Designing a minibinder against a Carnobacterium cysteine desulfurase

A phenylalanine on a helix, with charged side chains on the turns before and after it, was the most distinctive residue of this site on a cysteine desulfurase from Carnobacterium. No design described here was made or assayed, so the structures and the effects on binding are all predictions.

The target sequence, possibly one domain of the enzyme: MAFEKEATLLGSKETFKVNPNAKKYTLRDNGFEETKKGNFQLMRTMDTNLLNKQGVKLKIVISDEVKELKISITTGNGLRPVNIYNGDAYKEIREKVAFTFTDLIERGVLEKI

The starting minibinder, 77 residues long: NRIRIIIEIIRYRRILIILVIRENIVFKIRYRMRKRGYSGREERLYRRLTRRQNRLQRLINKVEKIIQKLERELERQ

Predicted structure:
Amino acid sequence: MAFEKEATLLGSKETFKVNPNAKKYTLRDNGFEETKKGNFQLMRTMDTNLLNKQGVKLKIVISDEVKELKISITTGNGLRPVNIYNGDAYKEIREKVAFTFTDLIERGVLEKI
Amino acid sequence: NRIRIIIEIIRYRRILIILVIRENIVFKIRYRMRKRGYSGREERLYRRLTRRQNRLQRLINKVEKIIQKLERELERQ
């Protein structure tokens, strides 16, 4: 996955970009942690099922200049991408993912295109 | 020592379950507050819940890394 100015989740039609007014402190205030390379990473569990060994994680990485991003959803072990828009099994996860993006937009981290 | 490593994995998995439960509760409260709308008095509560959810997510990530490390060590035994 390469950094791009715009990013879309597998199976989604919604595209996002970094808010042009976002600063490093904006990212830190919203749960992003700085990586060793100076990028900013958010890792969030989206799983609402307490018994499974399979979680779903949302990963957002924003470049060190706070201009480009990568977004992905994977299994909890990080090995395989997950299309949460395929099938009924992910309804609650889709709600949590949608809330997460709405929250990040409202707080000035992302914009929807 | 395999047995000690297995016991620690079980302990951390119990901690992880508790963290995920707590994180999901905070998410649902925040979700409900946003859907219904909230007053200026409730804004302080919402911000506090946001910080709590962020902290729980970081703890979940840390515990998962610990479990992964222990699982790799068990494989070497």
């Amino acid at each position: 996955m390469a950094f791009e100015k715009e990013a879309t989740l597998l199976g989604s039609k919604e595209t996002f970009k970094v808010n042009p007014n976002a600063k490093k402190y904006t990212l830190r205030d919203n749960g992003f942690e700085e990586t060793k390379k100076g990028n900013f990473q958010l890792m969030r569990t989206m799983d609402t099922n307490l018994l499974n060994k399979q979680g779903v994680k949302l990963k957002i990485v924003i470049s060190d200049e706070v201009k480009e991003l990568k977004i992905s959803i994977t299994t909890g072990n990080g090995l395989r991408p997950v299309n949460i828009y395929n099938g009924d099994a992910y309804k609650e996860i889709r709600e949590k993912v949608a809330f997460t993006f709405t929250d990040l937009i409202e707080r000035g981290v992302l914009e929807k295109i | 020592n395999r047995i000690r490593i297995i016991i620690e994995i079980i302990r951390y998995r119990r901690i992880l379950i508790i963290l995920v439960i707590r994180e999901n509760i905070v998410f649902k409260i925040r979700y409900r507050m946003r859907k219904r709308g909230y007053s200026g008095r409730e804004e302080r509560l919402y911000r506090r819940l946001t910080r709590r959810q962020n902290r729980l997510q970081r703890l979940i990530n840390k515990v998962e890394k610990i479990i992964q490390k222990l699982e790799r060590e068990l494989e070497r035994q």

That phenylalanine was target F99. The binder's first helix surrounded it with F27, R30, Y31 and R34, paired E23 with target K96, and laid V20 and I21 against the target loop residue L50. The second helix met the target's strands through N54, Q57, R58, N61 and E64. Each step made one or two replacements in the best design so far. Below, residues belong to the binder unless marked as the target's.

1. F27Y and K28R, both in the first helix, together ranked better than the start. The ring at position 27 lay against target K96 and F99 before and after. K28 had lacked a steady partner, whereas R28 formed a salt bridge with target E92 and a hydrogen bond to the backbone of target T48. Arginine's broad charged group can serve several partners at once, which may have helped, but its share could not be separated from the tyrosine's. Both replacements were carried forward.

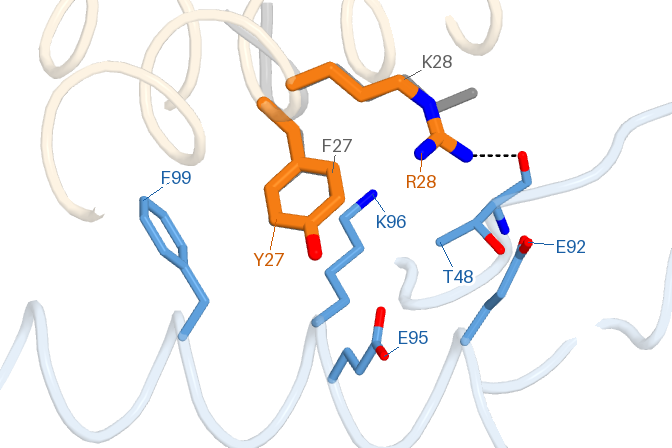
F27Y and K28R beside target T48, E92, K96 and F99, with old side chains in gray, new ones in orange and target residues in blue. These views use one predicted model apiece and draw its polar contacts as dashes; the description keeps to bonds found in a majority of the models.

2. Y31F left the ranking about level and was not kept. Either ring rested on target F99, suggesting that the hydroxyl added little at this first-helix position.

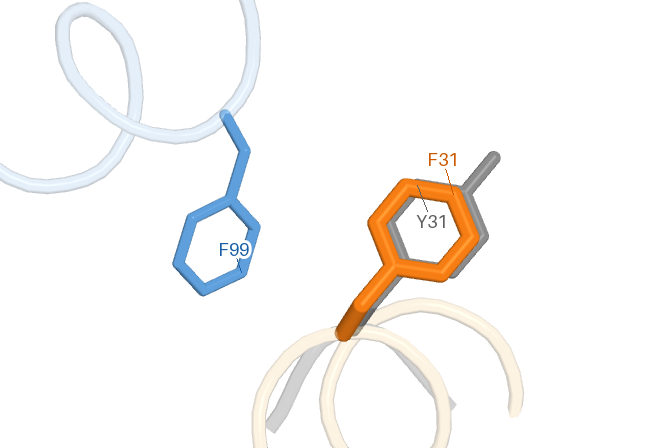
Y31F beside target F99.

3. With Y31I in the first helix and N61W in the second, the design was about as likely to bind, by the model. I31 still reached target F99 and also touched target E95, which gained a salt bridge from K35. W61 leaned on target M43, giving up the asparagine's hydrogen bonds to that residue's backbone and to target K57, while R58 came away from target E33. Gains and losses may have balanced, and neither replacement was retained.

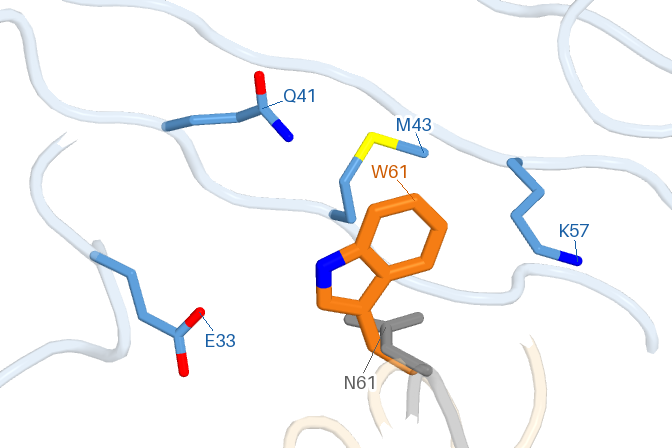
N61W with target E33, Q41, M43 and K57.

4. E23R, in the first helix, was predicted to diminish binding greatly. The glutamate had formed a salt bridge with target K96, whereas the arginine hydrogen-bonded to the backbone of target T45. N24, R28 and N61 also lost hydrogen bonds, and new contacts elsewhere, including E43 with target R107, did not compensate. Reversing the charge beside a lysine probably unsettled the wider interface, so E23 stayed.

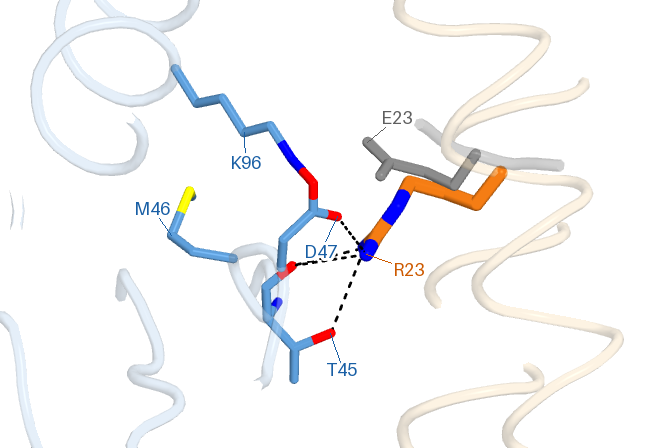
E23R with target T45, M46, D47 and K96.

5. R34F and Y46W, one on each helix, made no clear difference to the ranking and were set aside. F34 preserved packing against target F99 and T102 but lost the arginine's salt bridges to target D103 and E106 and its hydrogen bond to the target F99 backbone. W46 settled against target F99, which Y46 had only grazed. Nonpolar contact may have made up for the lost polar bonds.

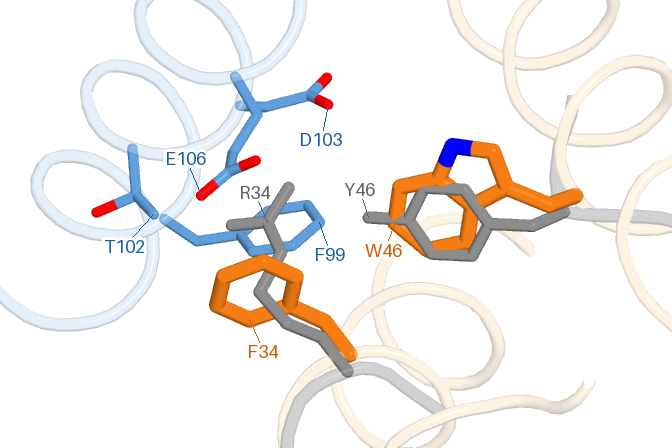
R34F and Y46W with target F99, T102, D103 and E106.

6. R34F alone was neither favored nor disfavored by the calculation. The ring again met target F99 and T102, while Y46 gained a hydrogen bond to target D103 and N24 lost one to the target D47 backbone. The tryptophan of step 5 had therefore not been needed to offset the change, and the salt bridges at position 34 appeared dispensable. The best design so far stood.

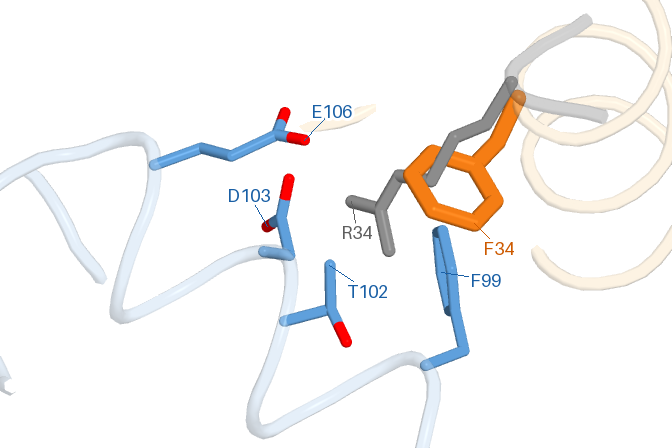
R34F with target F99, T102, D103 and E106.

7. The second-helix pair N54R and E64V ranked worse and was dropped. Position 54 exchanged a hydrogen bond to target R44 for one to the target D29 backbone and contact with target N30, bringing a positive charge near target R107. V64 lost the salt bridge to target K57, and N61 let go of the same lysine. Charge repulsion, the abandoned lysine or both could have been responsible.

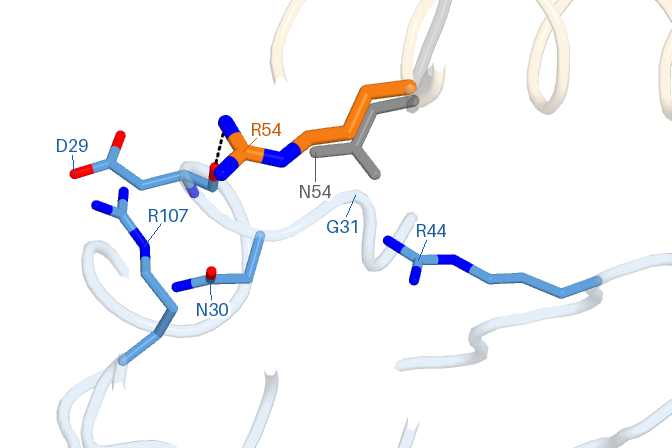
N54R with target D29, N30, R44 and R107.

8. E23F made the design far less likely to bind, by the model, and was discarded. The ring lay against target R44, leaving target K96 without its salt bridge. I21 lost its contact with target L50, and R28 and N61 lost hydrogen bonds to the target backbone. Since an aromatic and a basic side chain had each fared so poorly here, the acid itself seemed important.

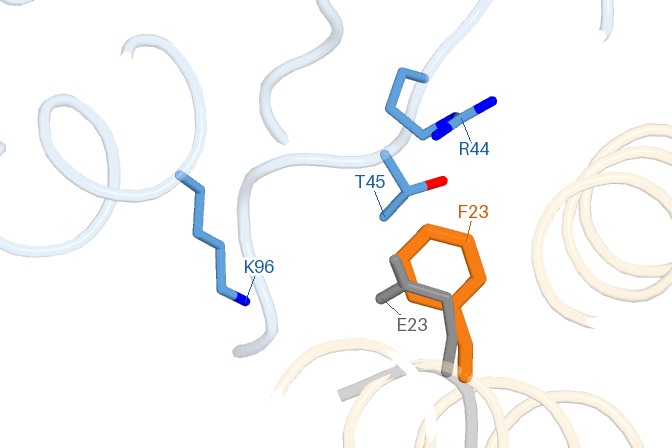
E23F with target R44, T45 and K96.

9. R28M with N61D was disfavored by the calculation, and neither was kept. M28 had no steady contact where the arginine had held target E92 and the target T48 backbone. D61 only brushed target M43 and no longer bonded to target K57, despite its opposite charge. Aspartate lacks the amide with which asparagine can donate a hydrogen bond to a backbone carbonyl, a plausible cost, though either replacement could have caused the decline.

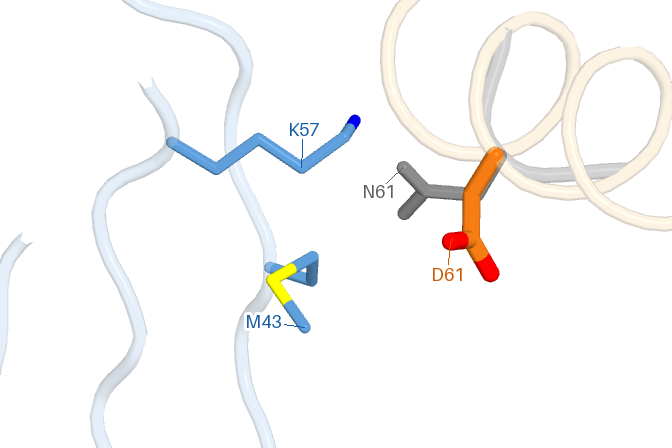
N61D with target M43 and K57.

10. Y27F and E64Q together were predicted to diminish binding and were not adopted. F27 still lay against target K96 and F99, but neighboring R28 lost its hydrogen bond to the target T48 backbone. Q64 reduced the salt bridge with target K57 to a hydrogen bond. The shapes had hardly changed, which pointed to the missing hydroxyl, the missing charge or both.

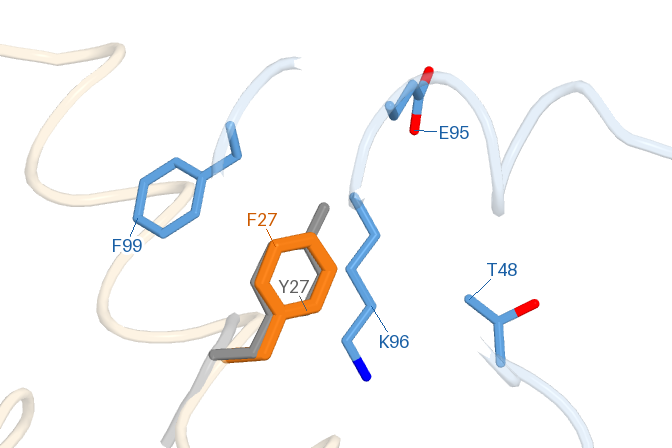
Y27F with target T48, E95, K96 and F99.

11. V20L, in the first helix, was predicted to boost binding. Leucine kept valine's contact with target L50 and extended to target K53 in the same loop. Y27 also came against target T48, while N24 withdrew from target D47 and T48. The longer nonpolar side chain probably fitted the loop more fully, and leucine generally suits a helix better than valine does. L20 joined Y27 and R28 in the best design so far.

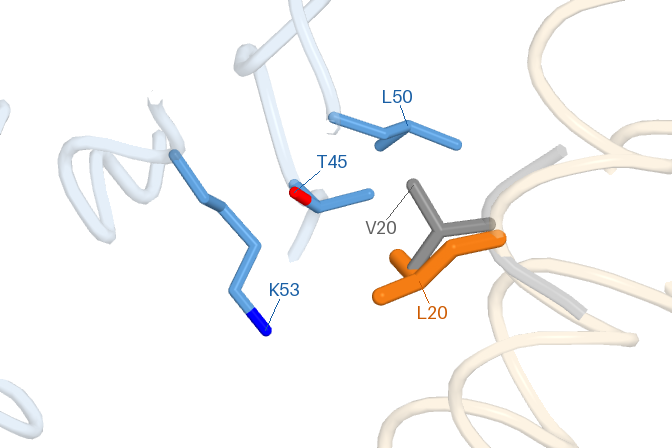
V20L with target T45, L50 and K53.

12. Q57L and N61Y, a turn apart on the second helix, ranked worse. L57 still touched target R44 and Y61 still touched target M43, but the hydrogen bonds to the backbone of target T45 and M43 disappeared, as did that to target K57. New contact between I60 and target T45 apparently could not repay the loss of polar partners along this strand. The two amides stayed.

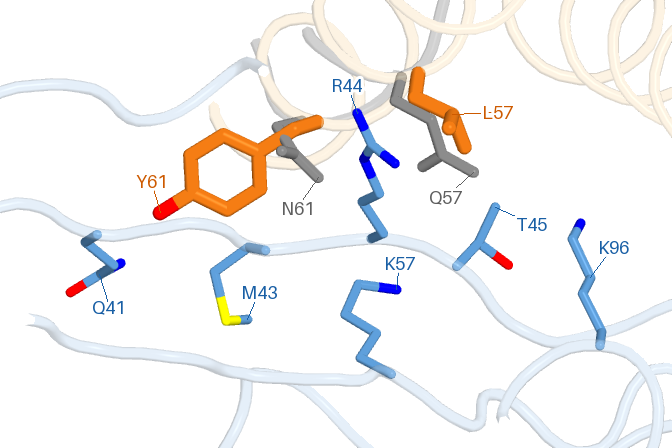
Q57L and N61Y with target M43, R44, T45 and K57.

13. Y27F and E64Q, now applied to the design carrying L20, were strongly disfavored by the calculation and not kept. Here Y27 had touched target T48 and hydrogen-bonded to the target K96 backbone, and F27 did neither. Q64 again weakened the pairing with target K57 to a hydrogen bond, while L20 lost target K53 and R28 lost its bond to target T48. The penalty may have exceeded that of step 10 because more contacts now depended on the tyrosine, although E64Q was not separated from it.

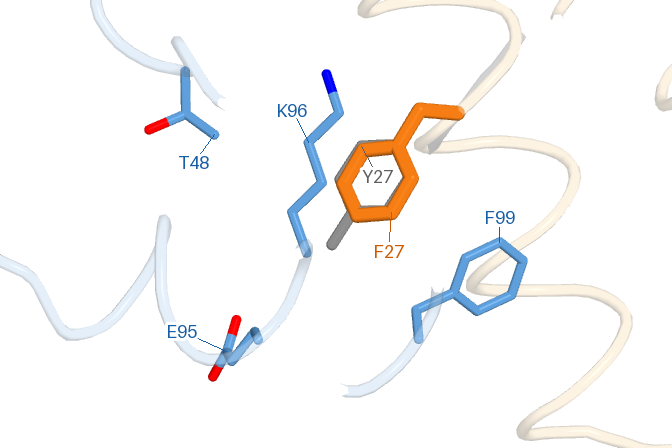
Y27F with target T48, E95, K96 and F99.

14. R11I left predicted binding essentially unchanged and was not carried forward. Neither side chain made steady contact with the target from this position early in the first helix, which probably explained the indifference.

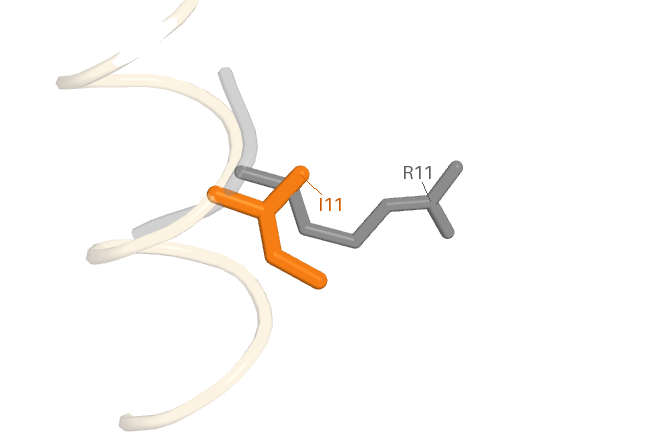
R11I, with no target residue near enough to be drawn.

15. With L16E and Y31L in the first helix, the design was less likely to bind, by the model. L16 had just skimmed target K53, whereas E16 hydrogen-bonded to the target T45 backbone, and position 31 lost its hold on target F99. The whole binder sat differently, so these contacts could have been causes or consequences of the move. Both replacements were dropped.

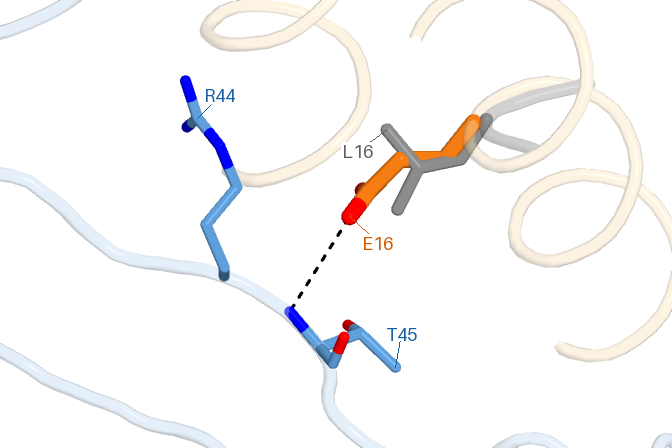
L16E with target R44 and T45, the old binder laid onto the new pose.

16. R30H in the first helix and R47Y in the second ranked about the same as the best design so far, which stood. H30 stayed on target F99 but lost the salt bridge to target D103. Y47 rested against target R107, where R47 had placed like charges close together. Relief of that repulsion may have offset the lost bridge, or both effects may have been small.

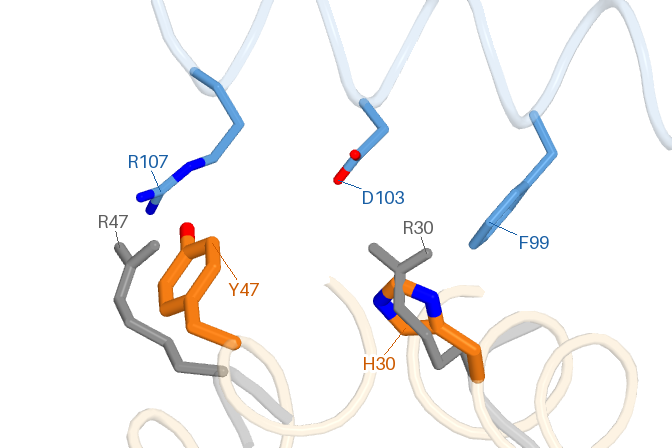
R30H and R47Y with target F99, D103 and R107.

17. R30G with E64D was neutral in the calculation and was not retained. Glycine gave up the bridge to target D103 and most contact with target F99, but Y46 engaged both residues and E43 paired with target R107, perhaps in compensation. D64 kept the salt bridge to target K57, suggesting that charge mattered more than length there.

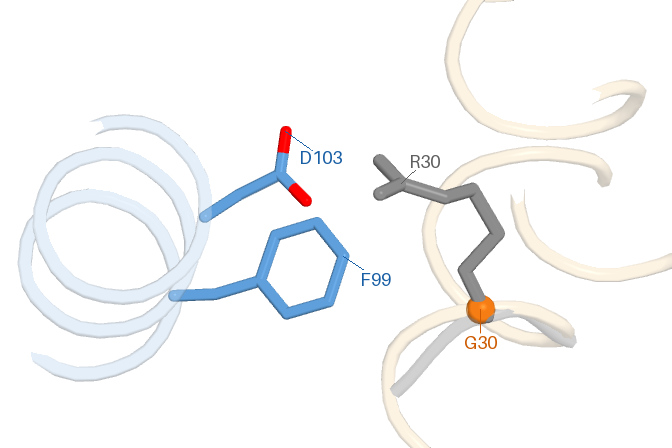
R30G with target F99 and D103.

18. After R28W and R47L, the design was about equally likely to bind, by the model. W28 lay against target T48 without the arginine's bonds to that residue and target E92, and L47 replaced the like-charge encounter with target R107 by packing. Y27, R34 and N61 lost hydrogen bonds, while Y46 gained one to target D103. The contacts did not show why these changes evened out, and neither replacement was kept.

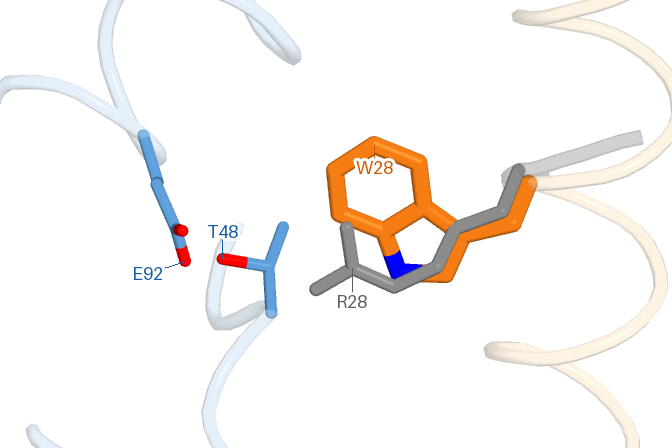
R28W with target T48 and E92.

19. R34M in the first helix and Q53E in the second were together favored by the calculation, and both were kept. M34 packed against target F99, T102 and D103 without the arginine's polar bonds, and Y46 packed against and hydrogen-bonded to target D103. Position 53 went from skimming target K96 and F99 to skimming target R44. Meanwhile R30 drew near the like charge of target R44, and Y27 lost its backbone hydrogen bond. Flexible methionine may have fitted the target helix well, and E53 may have suited its basic surroundings, but neither was tried alone and the contacts did not settle the cause.

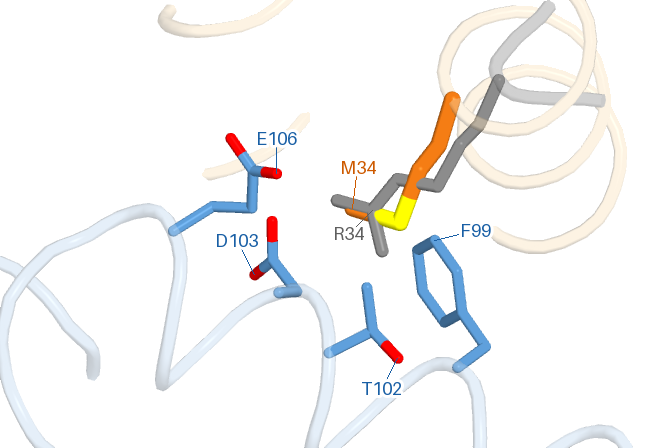
R34M with target F99, T102, D103 and E106.

The best design overall came from step 19 and carried V20L, F27Y, K28R, R34M and Q53E. It ranked far better than the start, and its interface was predicted with confidence.

Its sequence: NRIRIIIEIIRYRRILIILLIRENIVYRIRYRMMKRGYSGREERLYRRLTRRENRLQRLINKVEKIIQKLERELERQ

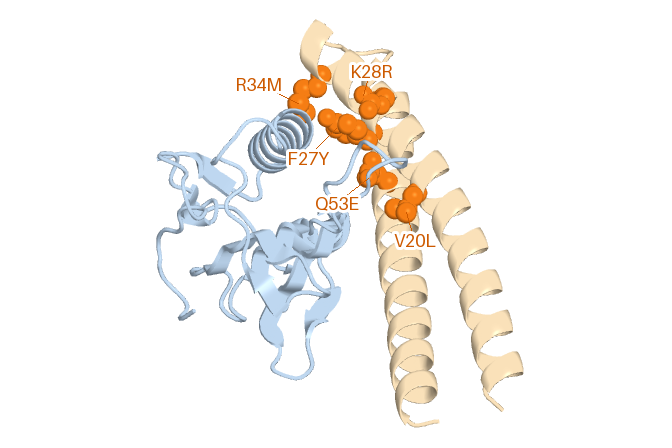
The whole final complex, with the target in pale blue, the binder in pale orange and side chains that differ from the start as orange spheres.

On the first helix, the predictions favored an acid at position 23 facing target K96, and leucine at 20, beside I21, against the target loop bearing L50 and K53. They favored covering target F99 with side chains able to pack: tyrosine at 27, tyrosine or phenylalanine at 31, and methionine at 34, although the evidence for Y27 and M34 came from paired replacements. The salt bridges made by arginines at 28, 30 and 34 could each be given up in some context without a predicted cost.

On the second helix, the predictions favored polar partners for the target's strands: amides at 54 and 57 for target R44 and the target T45 backbone, and an acid at 64 for target K57. Asparagine at 61 served target M43 and K57, though tryptophan was tolerated once. These preferences also rested on paired replacements. The clearest thing to avoid was a basic or aromatic residue in place of E23, followed by combinations that removed the charge at 64, stripped the hydrogen bonds at 57 and 61 together, or shifted the binder so that position 31 left target F99.